# Design review: a nanobody against a Pinctada imbricata recombinase domain-containing protein

Target, recombinase domain-containing protein (possibly a single domain of it): MRDNLMFYNIPEEHDENCSELIGTFMERNLKIPGAKDGVKIERAHRIGKRRRGGHRPIVAKFHSFQDREKVRSASKQLEGTDYGIGQQFPKAVQERRRILIDVMKRERARGKTCTLTVDRLYVNNELYAGPEVTWGKRQQ

Starting nanobody, numbered sequentially along the chain: QVQLVESGGGLVQAEGSLRLSCLVSGDDFEYYTLGWYRQAPGKQREFVARIFGGDNTQYADSVRGRFTISKDNSKKTLYLQMGSLQPEDTAVYYCRLFPKDAYWGQGTQVTVSS

The two are predicted to dock like this:
Amino acid sequence: MRDNLMFYNIPEEHDENCSELIGTFMERNLKIPGAKDGVKIERAHRIGKRRRGGHRPIVAKFHSFQDREKVRSASKQLEGTDYGIGQQFPKAVQERRRILIDVMKRERARGKTCTLTVDRLYVNNELYAGPEVTWGKRQQ
Amino acid sequence: QVQLVESGGGLVQAEGSLRLSCLVSGDDFEYYTLGWYRQAPGKQREFVARIFGGDNTQYADSVRGRFTISKDNSKKTLYLQMGSLQPEDTAVYYCRLFPKDAYWGQGTQVTVSS
């Protein structure tokens, strides 16, 4: 999953090739020159149920984590558009992140610098080990 | 088919806080791209905040640092926590399901008095 990115609101096409759609998107919308040939996508497909008036997200697996991060960091190019890029997280990780986002809001209001990486929160560059996260270690 | 119902608006003093809620019907809620727009009297509807299927968020510059968008997948509810409210935040706030034209809520009024 760390080599995956989610791509939101790319129009669905009949008989579409998601890898080709992502390649075009990286060049045209993310402004990454030569991405069709230079950023290797191992696989890509739509997820979720098809709905009227909507476009299911595409999950793409990158061959290289460095390329995945290069693409993720280009998301600023999508400001003002309906397109989006996000990380894919398993359900258990999403729940932990939700809890940690609340902690992050609290600590930022107290003037602390916070970084959330996957399901680890760093407060003033130290791993947060408060009560909200200790039960997660027991469940692994 | 998808329904969006906003709540939580009201009258609040400047520097106050409100939390808006948007209940969303739909089986794929966790993958929905959802957001908030607002329309002040005599102005065009403007973007406020958006959350993509994961935790990826985007904010208008005018609200960054003061507003927080979030969602609860188990309750199929989108939230907008609004802090440090100012009179220029007075508007009708709309919940939206992306893409562009598909689904909007009816709106909830937020009024910030000085």

Every structure and every effect on binding described here was predicted by computation, and none was measured.

## 1. p.Tyr32Arg

With p.Tyr32Arg in CDR1, the modelled interface improved greatly, and this design became the reference. The starting nanobody could not be placed reliably on the target, so Tyr32 had no contacts to compare. Arg32 lay against target Gly53 and hydrogen-bonded to its backbone. A long, flexible donor probably suited this loop, where glycine leaves the main chain accessible.

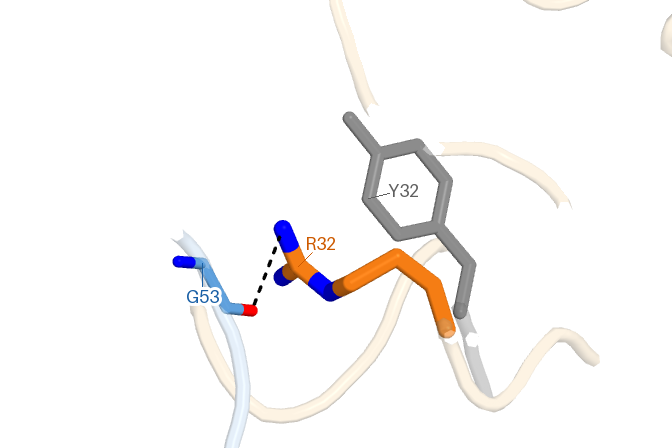
Substitution p.Tyr32Arg near target Gly53, with the old binder laid onto the new pose, the old side chain gray, the new one orange and the target blue. Throughout, dashed lines are the polar contacts of just the one model drawn; some don't hold up in repeat predictions, and the text doesn't count them.

## 2. p.Gly53Phe

The CDR2 substitution p.Gly53Phe ranked about level with the reference and was not kept. Binder residue 53 retained its backbone hydrogen bond to target Tyr8, and the new ring rested on target Pro57. Elsewhere, the binder lost contacts with target Leu78 and Glu79, which may have offset the added packing.

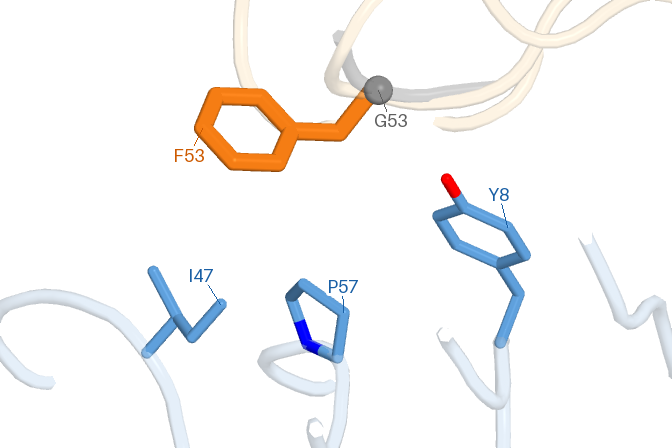
Substitution p.Gly53Phe with target Tyr8, Ile47 and Pro57.

## 3. p.Arg50Lys

In CDR2, p.Arg50Lys was computed to be favorable and entered the reference. Like arginine, lysine hydrogen-bonded to the backbone of target Leu78, Thr81 and Tyr83, so the local contacts did not explain the gain. Farther away, binder Asn56 gained packing on target Tyr8 and binder Gln81 on target Arg108, while binder Arg32 lost its hydrogen bond.

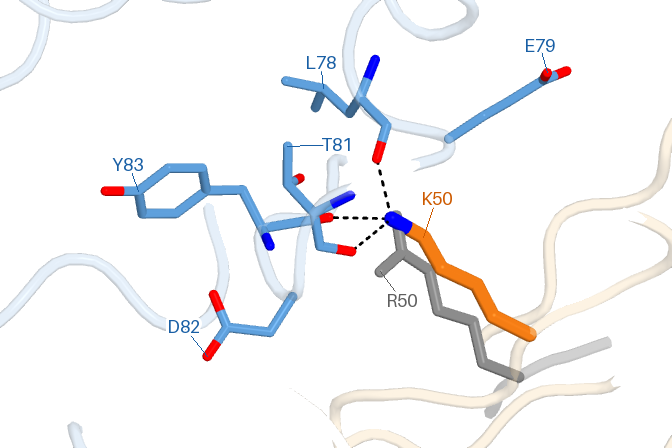
Substitution p.Arg50Lys with target Leu78, Glu79, Thr81, Asp82 and Tyr83.

## 4. p.Thr33Val

The modelled interface deteriorated with p.Thr33Val in CDR1, so threonine stayed. Thr33 had hydrogen-bonded to target Asn9 and touched target Asp82, whereas valine only packed against Asn9. Because the two side chains are nearly the same shape, the missing hydroxyl was the likely cause, and new contacts elsewhere did not compensate.

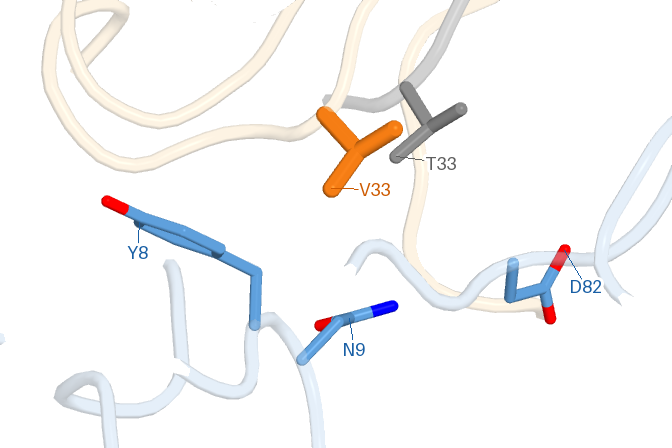
Substitution p.Thr33Val with target Tyr8, Asn9 and Asp82.

## 5. p.Lys100Arg

The CDR3 substitution p.Lys100Arg was computed to be neutral, and the reference stood. Neither residue held a lasting contact with the target in this comparison, so exchanging one positive side chain for another probably had little to act on.

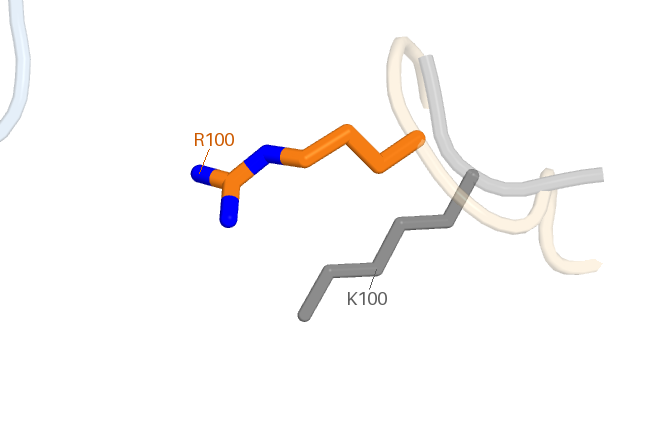
Substitution p.Lys100Arg, with no target residue near enough to draw.

## 6. p.Tyr31Asp

The ranking hardly moved with p.Tyr31Asp in CDR1, which was set aside. Tyr31 had lain against target Arg51, and aspartate formed a salt bridge with the same residue. Aromatic packing and charge pairing appeared to be comparable ways of meeting this arginine.

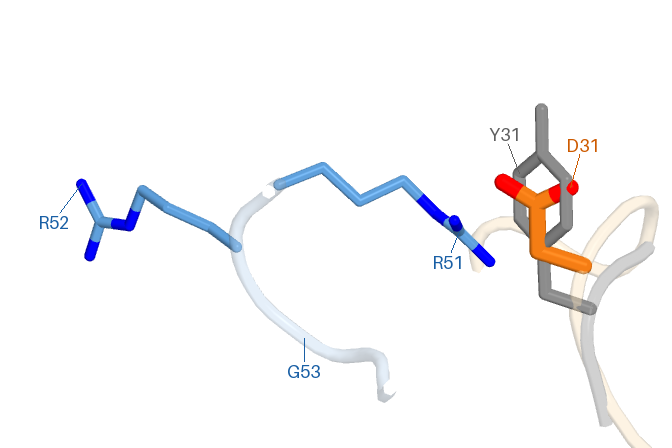
Substitution p.Tyr31Asp with target Arg51, Arg52 and Gly53.

## 7. p.Asn56Ile

The design carrying p.Asn56Ile in CDR2 ranked far worse and was dropped. Asn56 had both hydrogen-bonded to and packed against target Tyr8, but isoleucine made no stable contact. The pose shifted, and the backbone of binder Gly65 and Phe67 lost hydrogen bonds to target Arg108, as did Gly65 to target Cys114. The small polar amide may therefore have helped orient the whole nanobody.

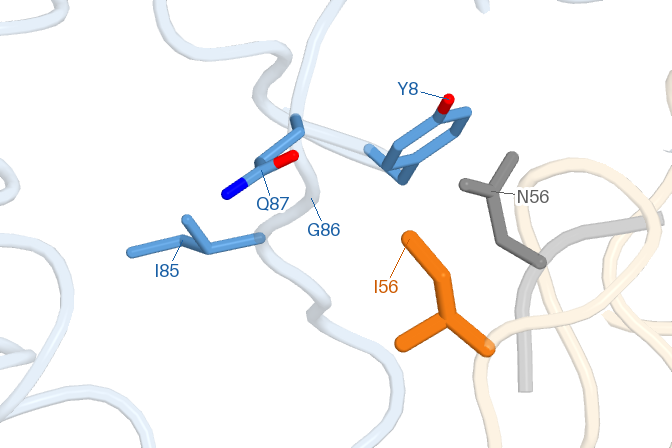
Substitution p.Asn56Ile with target Tyr8, Ile85, Gly86 and Gln87.

## 8. p.Gly54Asp

With p.Gly54Asp in CDR2, the modelled interface improved, and the substitution was carried forward. Glycine had made no persistent contact. Aspartate hydrogen-bonded to target Tyr8 and packed against it, while its backbone bonded to target Gln94. Binder Arg32 also regained its bond to target Gly53. A short acceptor beside the tyrosine plausibly secured this part of CDR2.

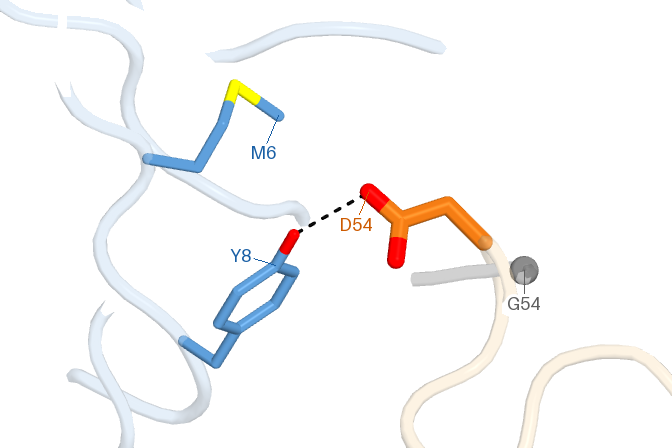
Substitution p.Gly54Asp with target Met6 and Tyr8, the old binder laid onto the new pose.

## 9. p.Phe98Lys

In CDR3, p.Phe98Lys was computed to be strongly unfavorable and was rejected. Lysine packed against target Asp82, as phenylalanine had, and added a salt bridge to it. However, binder framework residues Asp61, Gly65 and Ser84 lost hydrogen bonds to target Glu79, Cys114 and Gly111, respectively. The ring may have supported the overall fit in a way that a charge pair could not replace.

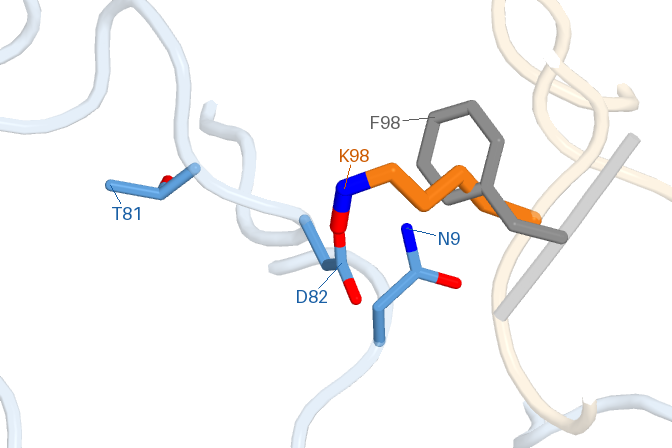
Substitution p.Phe98Lys with target Asn9, Thr81 and Asp82.

## 10. p.Asp54Thr

The CDR2 substitution p.Asp54Thr ranked worse, leaving the reference unchanged. Threonine kept none of aspartate's contacts with target Tyr8 and Gln94, and binder Arg32 came away from target Gly53. Polarity alone seemed insufficient, perhaps because a branched, neutral side chain could not mimic the carboxylate.

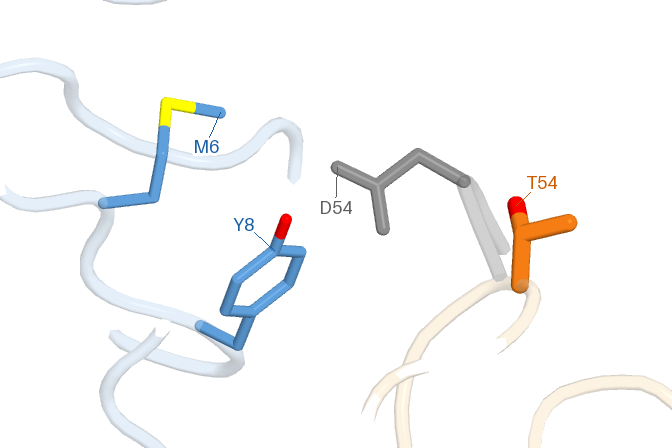
Substitution p.Asp54Thr with target Met6 and Tyr8.

## 11. p.Asp54Glu

At the same position, p.Asp54Glu made the modelled interface deteriorate, and aspartate was retained. Glutamate preserved the charge but lost the contacts with target Tyr8 and Gln94, while CDR1 lost hydrogen bonds to target Arg51 and Gly53. Together with the glycine and threonine results, this suggested that the site favored a carboxylate at aspartate's shorter reach.

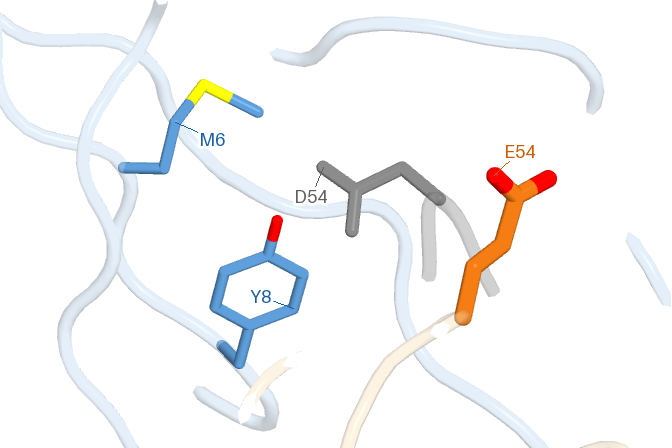
Substitution p.Asp54Glu with target Met6 and Tyr8.

## 12. p.Phe98Leu

The CDR3 substitution p.Phe98Leu was computed to be unfavorable and was not adopted. Leucine still touched target Asp82, but the framework's hydrogen bonds to target Gly111 and Cys114 disappeared, as they had with lysine. The penalty was smaller this time, suggesting that a hydrophobic side chain replaced the aromatic ring only in part.

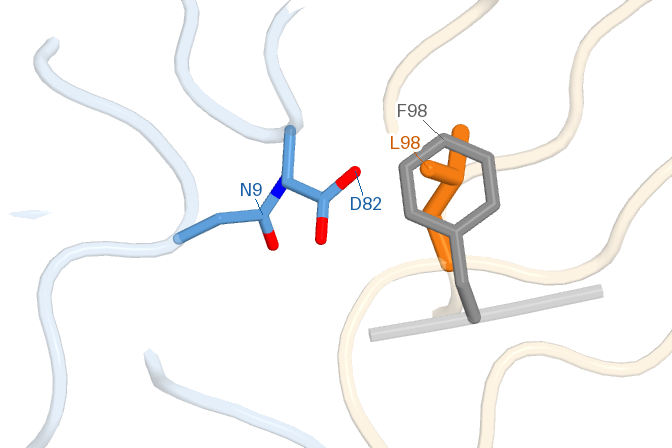
Substitution p.Phe98Leu with target Asn9 and Asp82.

## 13. p.Lys50Arg

The CDR2 reversion p.Lys50Arg ranked about the same as the reference, which kept lysine. Lys50 now bonded to the backbone of target Thr81 and Tyr83, and arginine reached target Leu78 as well, while binder Asp61 lost its bond to target Glu79. Lysine's advantage in trial 3 did not recur with binder Asp54 present, so it may have depended on context.

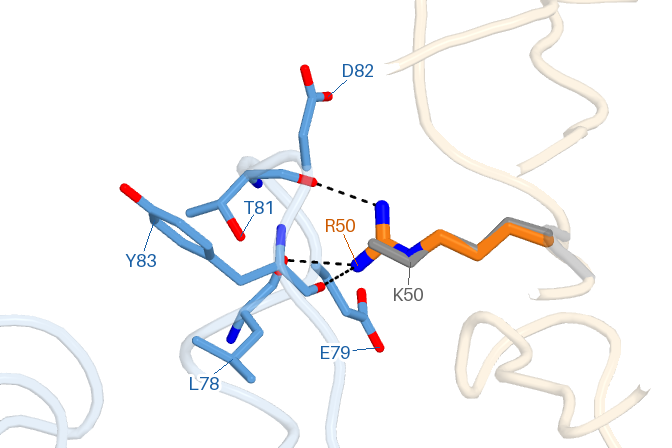
Substitution p.Lys50Arg with target Leu78, Glu79, Thr81, Asp82 and Tyr83.

## 14. p.Arg96Lys

In CDR3, p.Arg96Lys left the ranking essentially unchanged and was not taken forward. Both residues formed a salt bridge with target Asp82. Although some framework contacts were lost, positive charge appeared to matter more here than the group that carried it.

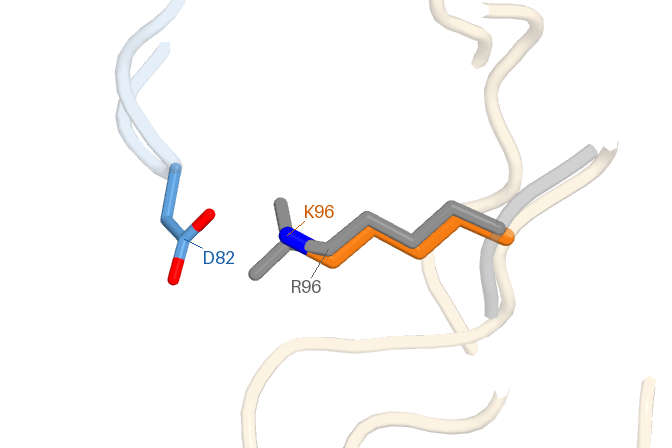
Substitution p.Arg96Lys with target Asp82.

## 15. p.Tyr59Ser

The modelled interface was about as good with p.Tyr59Ser in CDR2 as without it, and tyrosine remained. Tyr59 had only grazed target Glu79 and Arg108, and serine just brushed Glu79. With so little contact, the ring had probably contributed little.

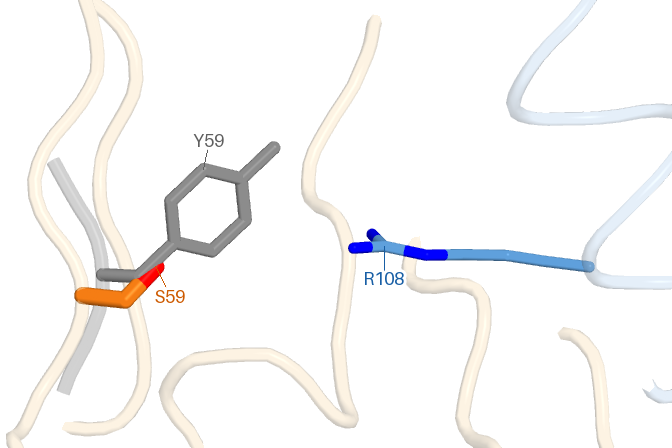
Substitution p.Tyr59Ser with target Arg108.

## 16. p.Pro99Leu

With p.Pro99Leu in CDR3, the design ranked worse and was discarded. Proline had rested against target Asn9 and Gly54, whereas leucine met target Gly53. Binder Arg32 lost its hold on that glycine and bonded to the backbone of target Arg52 instead. Leucine may have displaced the arginine, or CDR3 may have needed proline's rigidity.

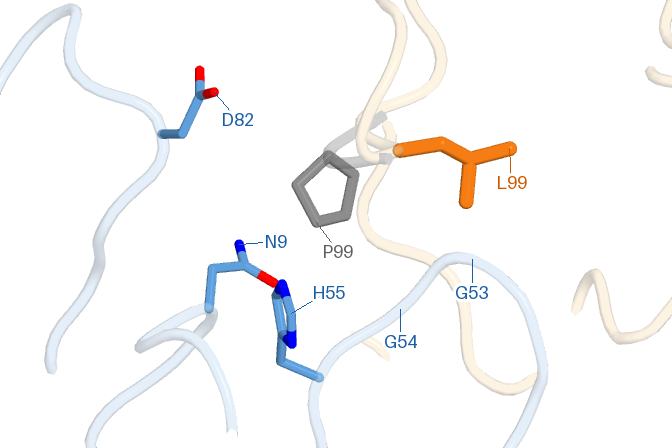
Substitution p.Pro99Leu with target Asn9, Gly53, Gly54, His55 and Asp82.

## 17. p.Arg32Gln

The modelled interface deteriorated sharply with p.Arg32Gln in CDR1, so arginine stayed. Glutamine only skimmed target Gly53, without arginine's hydrogen bond to its backbone, and framework bonds to target Glu79 and Gly111 were also lost. Since tyrosine and glutamine can both donate hydrogen bonds, arginine's advantage probably lay in its reach, its charge or both.

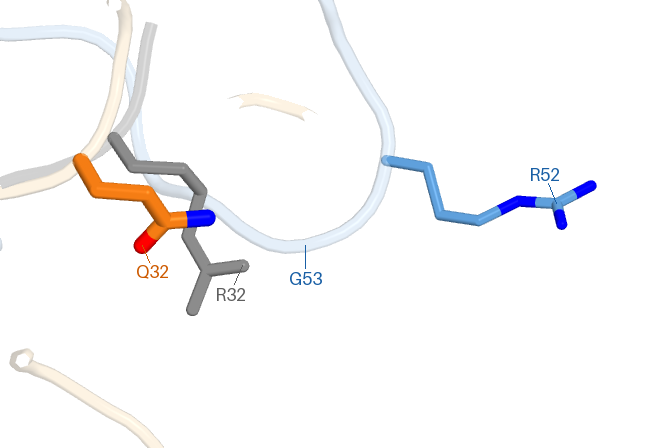
Substitution p.Arg32Gln with target Arg52 and Gly53.

## The resulting design

The best design was the reference established in trial 8, p.Tyr32Arg/p.Arg50Lys/p.Gly54Asp. It ranked far better than the starting nanobody, and its interface was predicted with confidence.

Final sequence: QVQLVESGGGLVQAEGSLRLSCLVSGDDFEYRTLGWYRQAPGKQREFVAKIFGDDNTQYADSVRGRFTISKDNSKKTLYLQMGSLQPEDTAVYYCRLFPKDAYWGQGTQVTVSS

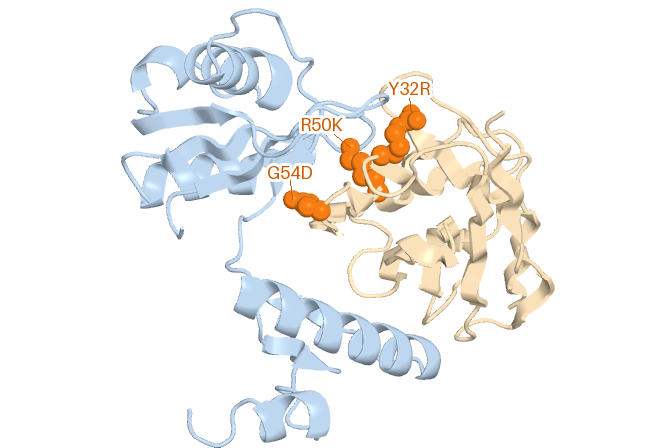
The whole final complex, with the target pale blue, the binder pale orange and the side chains that differ from the start as orange spheres.

## What this target wants from a binder

The predictions favored arginine at binder position 32, reaching the backbone of target Gly53, with proline at binder position 99 against the same loop. Around target Tyr8 and Asn9, they favored short polar side chains on the binder: Asp54, Asn56 and Thr33. Near target Asp82, they favored an aromatic ring at binder position 98 and accepted either lysine or arginine at positions 96 and 50, with lysine ahead at 50 in only one background.

Binder positions 31, 53, 59 and 100 each tolerated the one alternative tried. The final model also paired binder Asp55 with target Arg98, placed binder Phe52 against target Tyr8, and ran framework contacts along the target from Lys105 to Cys114. The binder residues making these contacts were never substituted, so their preferences remained unknown.

The predictions disfavored hydrophobic replacements at binder positions 33 and 56, glutamine or tyrosine at 32, glycine, threonine or glutamate at 54, lysine or leucine at 98, and leucine at 99. Every large setback came with the loss of distant framework hydrogen bonds, which suggested that preserving the overall fit counted for more than adding a local contact, even a salt bridge.